The target was a cation efflux protein cytoplasmic domain-containing protein.

Target sequence: MPQALNAYPEINGVYDMVMHNYGPDSYTGSVHIEVDDTISADQLDELLRQVSVDVYKKHDVILTDIGVYSTNTKDPAAVEARERVRRIVMSNKNVLQMHGFYINREKKTLRFDAVISFDEKDRPALFEKIREQIQEEFPDYELQIAMDTDFLEE

Starting minibinder sequence: GPKESRVIMEYQDPGGGLRTRALISPGRIEFQVSLDGEPALGAVERLDDDDDDDADLEAKLKKAGLSDEIQERIKRAYRLMARVARSLLPPPQ

Here is the predicted structure of the unmutated complex.
């Protein structure tokens, strides 16, 4: 039976949905889903297949890409880092959500996306402010930060 | 089910310069429409049931002074986004 994405217990969040109308009643799209790092490759493969079928059957949208954000649950230092970064990011006005957090402590890389309200009038200034705040807390890290509405310009 | 309940959604019309971007949360869709790169409409609509809620959008579209063709394209984009959003997100608390 097809299921809505909000009915899958493995899915912690749904992000970055893009849809294109490509003919009468013909749609393509992409989406990102978030899952715990405990999911196996077999479980993920089955989940992605089920999601593709469900979205197509329910909405006539062919998902050409399903991106995956993996959440650290097994590394306490990464869990703590995520929460610390989240508190900083969410302290900024007009930031509605942080998602897609990933930290690699060996390579010193840190990544996340921030969802910004349409009310924000100076997105470049907000981006640089957040970047500076995180860089101060993680001075030797390479930061890979995105604001979601900027991703929609492609 | 998912506890972080915001989705960014974009809809592009293959026939040209209509682009719709939405911030979707349980029971709520906030969206902005541009035409040929220029802002044309901003709106917030409720998603708290499966009622036909086009009437509020139709009033906003009439006030925006858009052609009937553009209004219909925006309504189609809205209906798709709302239908998908209701299936992606938990109901509002």
């Amino acid at each position: 039976m097809p299921q809505a994405l909000n009915a899958y217990p493995e899915i912690n969040g749904v992000y970055d949905m893009v849809m294109h109308n490509y003919g009468p009643d013909s749609y393509t799209g992409s989406v990102h889903i978030e899952v715990d790092d405990t999911i196996s490759a077999d479980q993920l493969d089955e989940l992605l297949r089920q999601v593709s079928v469900d979205v197509y059957k329910k909405h006539d949208v062919i998902l050409t890409d399903i991106g995956v954000y993996s959440t650290n649950t097994k590394d306490p230092a990464a869990v703590e880092a995520r929460e610390r970064v989240r508190r900083i990011v969410m302290s900024n006005k007009n930031v509605l959500q942080m998602h897609g957090f990933y930290i690699n402590r060996e390579k010193k890389t840190l990544r996340f996306d921030a969802v910004i309200s349409f009310d924000e009038k100076d997105r470049p200034a907000l981006f640089e402010k957040i970047r500076e705040q995180i860089q101060e807390e993680f001075p030797d890290y390479e930061l890979q930060i995105a604001m979601d509405t900027d991703f929609l310009e492609e | 089910g998912p506890k972080e309940s915001r989705v960014i959604m974009e809809y592009q019309d293959p026939g040209g310069g209509l682009r719709t971007r939405a911030l979707i949360s349980p029971g709520r869709i906030e969206f902005q429409v541009s035409l040929d790169g220029e802002p044309a409409l901003g709106a917030v609509e409720r998603l708290d049931d499966d009622d036909d809620d086009d009437a509020d959008l139709e009033a906003k579209l009439k006030k925006a002074g858009l052609s009937d063709e553009i209004q219909e394209r925006i309504k189609r984009a809205y209906r798709l986004m709302a239908r998908v959003a209701r299936s992606l997100l938990p109901p509002p608390q």

All structures described here were computed, as was every verdict on whether a change strengthened, weakened or maintained binding; nothing was measured.

For the first candidate, P2L/S5Y/V7Y, predicted binding to the target deteriorated sharply. In the parent sequence, P2 of the binder's opening loop had rested on target N6 and G13, S5 had grazed target Q97, and V7 in the first strand had packed against target V14. The candidate could not be placed reliably on the target. Three larger side chains may have crowded this edge of the interface, but none could be blamed individually.

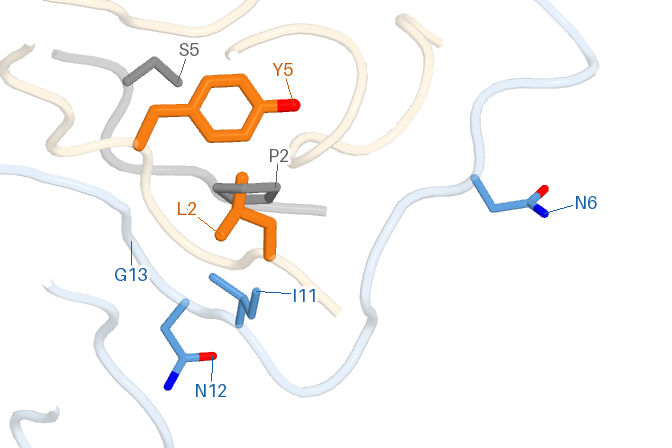
P2L and S5Y near target N6, I11, N12 and G13, with old side chains in gray, new ones in orange and target residues in blue. Throughout, dashed lines are the polar contacts of just the one model drawn; a bond that most other predictions lack is treated as absent in the text.

The L23R variant was predicted to bind the target worse than the parent sequence. L23, in the binder's second strand, had lain against target S117 and F118, and with arginine no dependable pose emerged. Leucine can cover an aromatic ring at little cost, whereas a charged group must give up water to do so, which plausibly explained the loss.

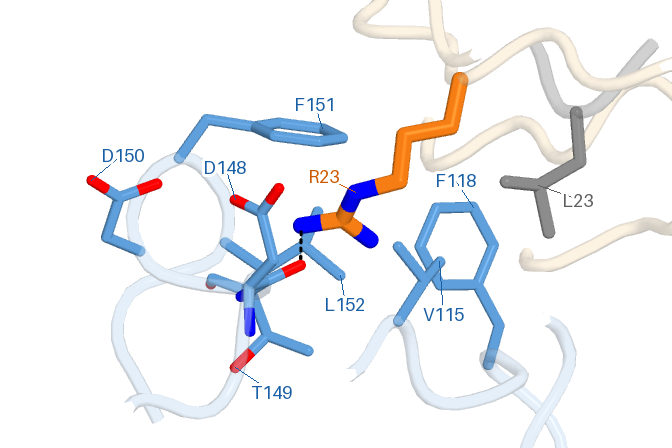
L23R beside target V115, F118 and the stretch from D148 to L152.

With P2L/I8E/Q32I, modelled binding was greatly diminished. Binder I8 had paired its backbone with target M17 and packed on target V115 and D148, while Q32 in the third strand had touched target F118. The candidate's position on the target was uncertain. Glutamate at position 8 would have put a negative charge between a hydrophobic residue and an aspartate, a likely penalty, although P2L and Q32I may also have contributed.

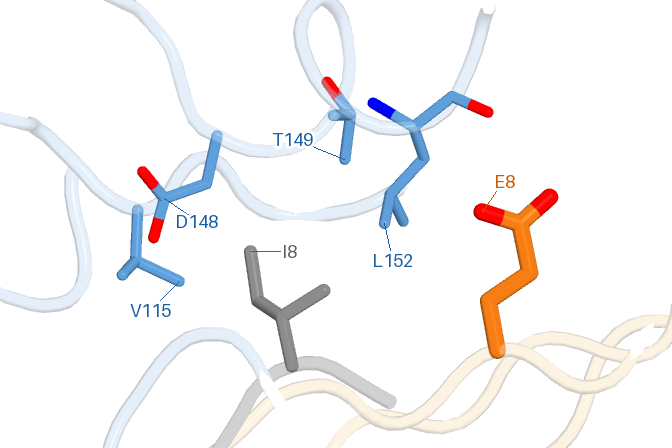
I8E laid onto the earlier design's pose, near target V115, D148, T149 and L152.

For E4L, binding was predicted to deteriorate. Binder E4, in the opening loop, had only brushed target N12, G13, Y15, E34 and Q97, and leucine found no lasting partner. Some contacts formed elsewhere, but binder Q12 lost its hydrogen bond to target H20, and binder L88 left target L5. A large hydrophobic side chain apparently had little to gain in these mostly polar surroundings.

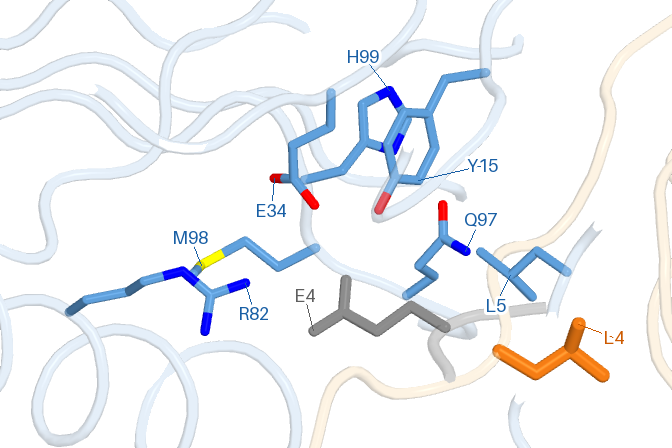
E4L among target L5, Y15, E34, R82, Q97, M98 and H99.

The V7F variant was also expected to bind worse. The binder's valine had packed on target V14, but phenylalanine made no consistent contact and the binder shifted. Its second helix gained some packing, while its first strand lost contacts with target L96, M19 and H20. The rigid ring may have been a poor fit for the space that valine had filled.

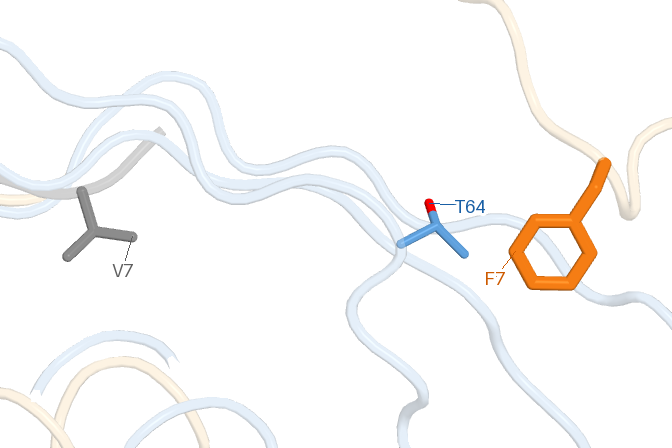
V7F with target T64, the old binder laid onto the new pose.

Candidate M9L/L23I/L80I showed a steep fall in predicted binding. Binder M9 had packed on target M17 and M19, L23 on target S117 and F118, and L80, in the second helix, on target M19 and Y27. No trustworthy complex was obtained. All three substitutions kept a hydrophobic side chain, suggesting that shape mattered as well as chemistry at one or more of these sites.

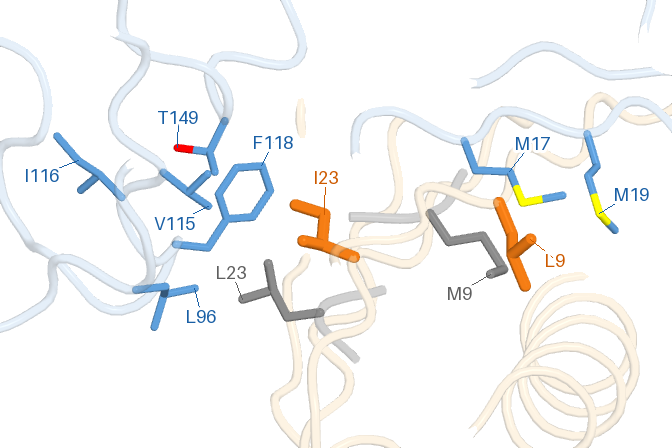
L23I and M9L with target M17, M19, L96, V115, I116, F118 and T149.

For A22N, computed binding deteriorated. Binder A22, in the second strand, had only skimmed target F118, and asparagine held no steady contact. Binder M9 lost target M19, and hydrogen bonds to target H20 and H59 disappeared, despite new packing elsewhere. The local contacts did not explain this; asparagine generally favors strands poorly and may have disturbed the binder's own sheet.

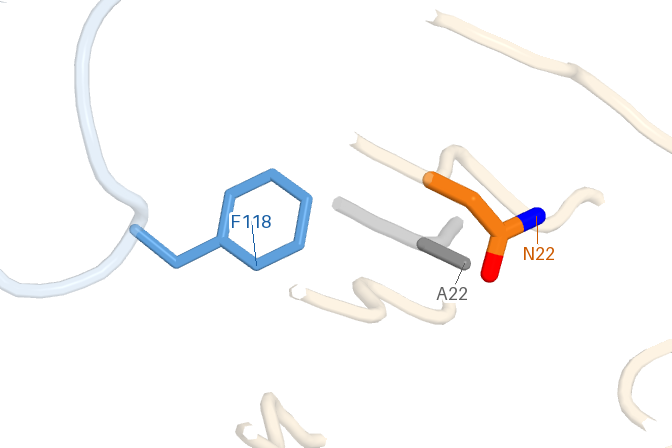
A22N near target F118.

The R6Y/Y11E/Q32M variant was predicted to bind about as well as the parent sequence, which was retained. In the binder's first strand, Y6 kept arginine's contact with target Q97 but not L96. Binder E11 gave up tyrosine's contacts with target N21 and hydrogen-bonded to target Y27, while binder M32 stayed on target F118 and also reached F151. Either these positions were tolerant or their gains and losses cancelled.

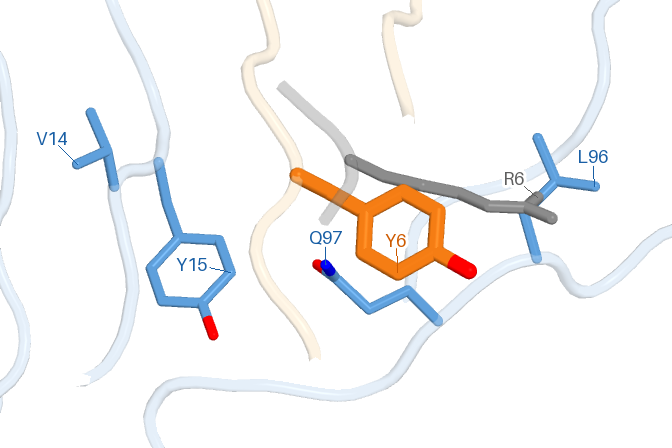
R6Y beside target V14, Y15, L96 and Q97.

With R6F/V7M/Q32D, modelled binding was roughly preserved, and the parent sequence again stayed. Binder F6 packed on target Y15 in place of L96 and Q97, M7 left target V14 and only grazed M17, and D32 remained on target F118. Binder E30 gained hydrogen bonds to target S117 and the F118 backbone, perhaps offsetting the bonds that binder Q12 lost to target M19 and H20.

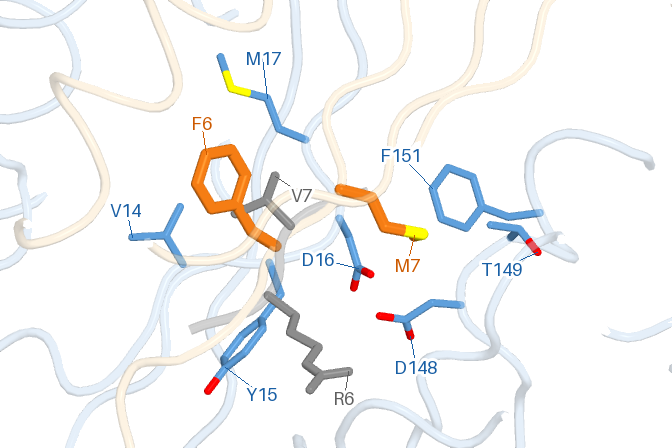
R6F and V7M with target V14 to M17, D148, T149 and F151, the old binder laid onto the new pose.

For M9L alone, predicted binding deteriorated. The binder's methionine had packed on both target M17 and M19, whereas leucine made only a backbone hydrogen bond with M17. The pose moved, and binder L88 lost target L5. A long, flexible side chain seemed better able to settle between two methionines than a shorter, branched one. This substitution could thus have accounted for part of the M9L/L23I/L80I result.

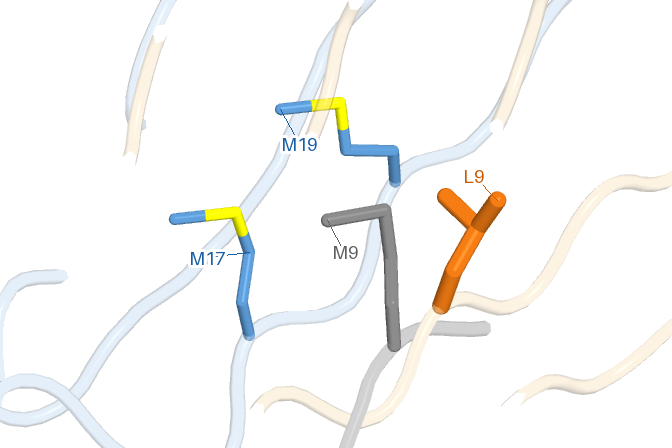
M9L against target M17 and M19.

The P14K/F31V/Q32F variant was computed to bind worse. Binder P14, in the loop after the first strand, had packed on target N21 and Y22, but lysine scarcely reached N21. Binder V31 lost phenylalanine's faint contact with target F118, while F32 spread across target F118, F151 and L152. However, the binder shifted, and its L23 and E30 came off F118. Wider packing at one position had evidently not ensured a better interface.

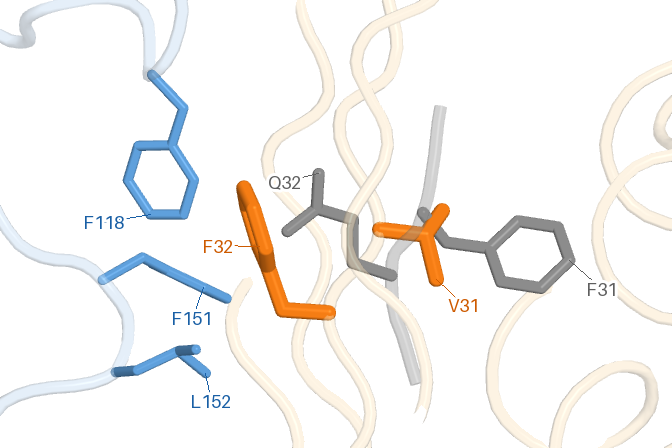
Q32F and F31V near target F118, F151 and L152.

With P90H, predicted binding was greatly diminished. P90, in the binder's tail, had made only glancing contact with target N6, yet the candidate had no credible pose. So slight a contact could not explain the result. Proline restricts the backbone, and it may have held the neighboring binder L89 in position to hydrogen-bond with target N6.

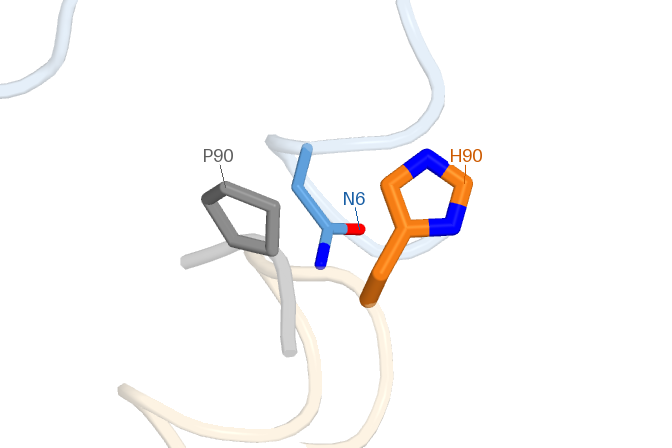
P90H laid onto the earlier design's pose, next to target N6.

For R21E/E30N/Q32N, modelled binding deteriorated. In the binder's second strand, R21 had packed on target T149, whereas E21 met target F151. Binder positions 30 and 32 both left target F118, with N30 touching target L152 and N32 bonding to the backbone of target F151. The pose shifted, and binder I8 lost target V115 and D148. Removing the negative charge that binder E30 had held near target D119 might have seemed helpful, but any benefit was outweighed.

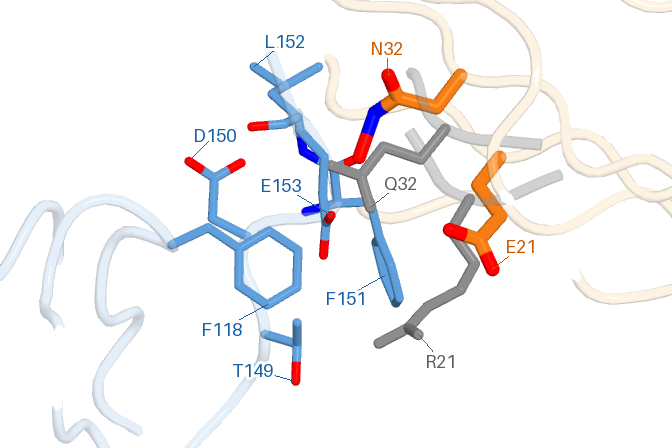
R21E and Q32N with target F118 and T149 to E153.

The L88Q variant was predicted to bind far worse. L88, at the end of the binder's second helix, had packed against target L5 and V14, and with glutamine the complex could not be modelled with confidence. Glutamine is close to leucine in size, so its polar amide was the likelier problem against these two hydrophobic side chains.

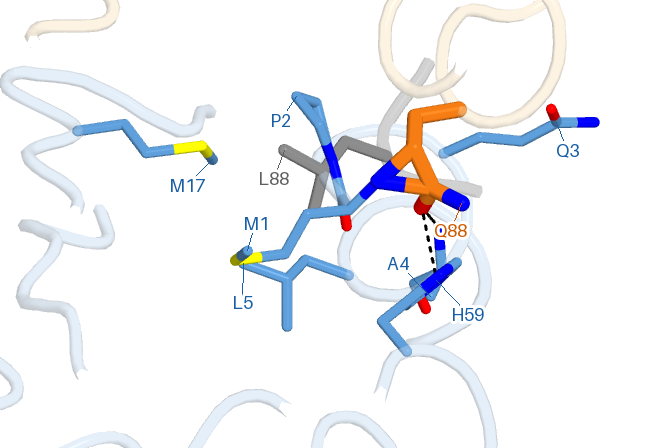
L88Q near target M1 to L5, M17 and H59.

Candidate L88K likewise showed a large drop in computed binding. It too lacked a reliable pose, so lysine's hydrocarbon stem did not appear to replace leucine's packing on target L5 and V14. Taken together, the neutral and charged substitutions suggested that this site needed a side chain that was nonpolar to its tip.

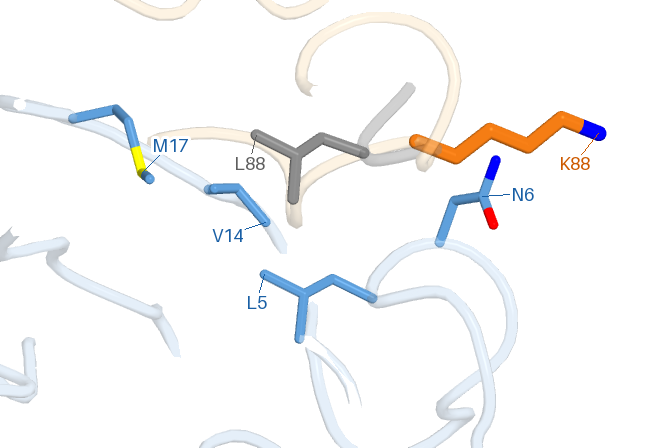
L88K laid onto the earlier design's pose, with target L5, N6, V14 and M17.

For E4A/Y11V/Q32R, predicted binding improved greatly, and this candidate became the parent sequence. Where glutamate had made only fleeting contacts, binder A4 paired its backbone with target N12 and packed on target Y15. Binder V11 exchanged target N21 and Y27 for M19, R32 stayed on target F118, and the unchanged V7 gained target Y15. Alanine may have let the loop approach more closely than glutamate or leucine had, and arginine's charge may have suited nearby target D119. None of the three was tested alone, so the credit remained shared.

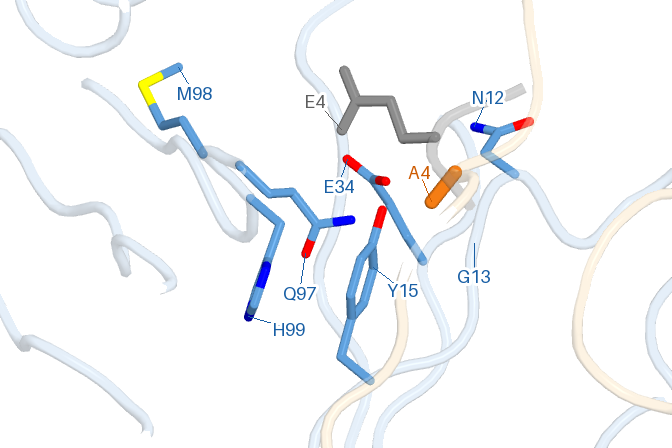
E4A among target N12, G13, Y15, E34, Q97, M98 and H99.

The I8L variant was predicted to bind better than this new parent sequence and replaced it. Binder I8 had packed on target V115, D148 and T149; leucine kept only D148, along with the backbone bond to target M17. A few contacts elsewhere also vanished, so the contacts did not account for the gain. Moving the side chain's branch away from the backbone may have eased the fit.

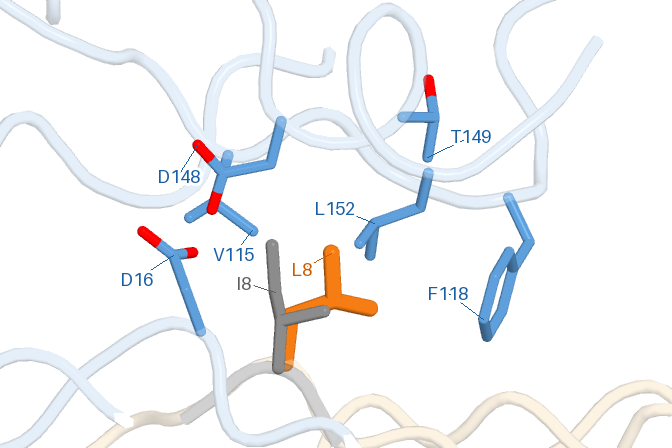
I8L near target D16, V115, F118, D148, T149 and L152.

With L8T/R32E/M81P, modelled binding was greatly diminished, and the parent sequence was kept. Binder T8 retained the backbone bond to target M17 but lost target D148. Binder E32 still touched target F118 but forfeited the salt bridge that R32 had made with target D119 in the parent sequence. Binder P81 packed on target M19, which methionine had only grazed, though proline may have distorted the second helix. The pose shifted, and binder K3 and A4 lost their bonds to the target backbone. Any of the substitutions could have contributed, and charge reversal was doubtful as the sole cause, since an acidic residue at position 32 had been tolerated in R6F/V7M/Q32D.

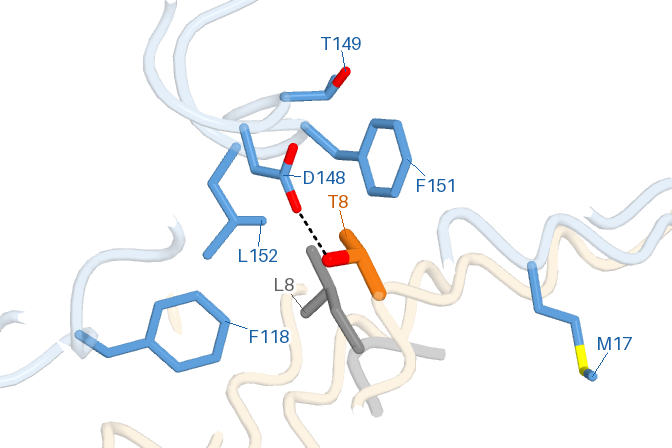
L8T with target M17, F118, D148, T149, F151 and L152.

The best design overall carried E4A/I8L/Y11V/Q32R. It had a confidently modelled interface and was predicted to bind far better than the starting design.

Final sequence: GPKASRVLMEVQDPGGGLRTRALISPGRIEFRVSLDGEPALGAVERLDDDDDDDADLEAKLKKAGLSDEIQERIKRAYRLMARVARSLLPPPQ

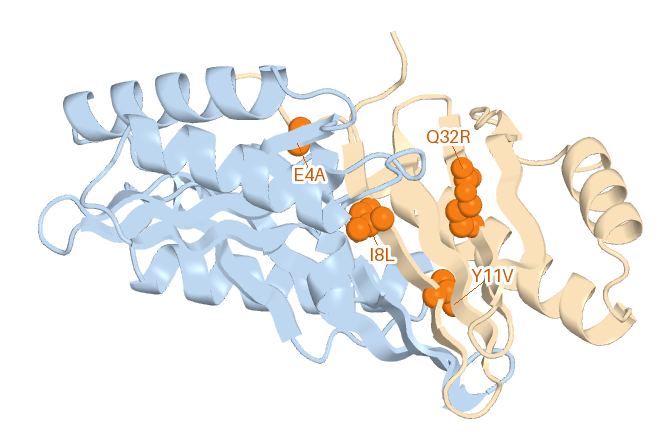
The whole final complex, with the target in pale blue, the binder in pale orange and the side chains that differ from the start as orange spheres.

For this target, the predictions favored a binder strand whose backbone at positions 8, 10 and 12 paired with target M17, M19 and N21. Along that strand they favored leucine over isoleucine at 8, a flexible methionine at 9 against target M17 and M19, and valine over phenylalanine at 7. Alanine at 4, beside target Y15, and valine at 11, on target M19, were favored as a set with arginine at 32, while position 6 appeared fairly permissive.

On either side, the predictions favored largely nonpolar packing. Binder L23 covered target F118 together with R21, E30 and R32, the last also pairing with target D119. On the binder's second helix, L80 met target M19 and Y27, V84 met target M17 and H59, and L88 met target L5 and V14, while S87 and the backbone of neighboring residues hydrogen-bonded to target L5, N6 and H59.

The single substitutions argued most strongly against polar or charged side chains at binder position 88 and against replacing P90 with histidine. They also disfavored arginine at 23, asparagine at 22, leucine at 4 or 9, and phenylalanine at 7. Polar residues at 8 and proline at 81 looked unpromising too, although they had been tried only alongside other substitutions.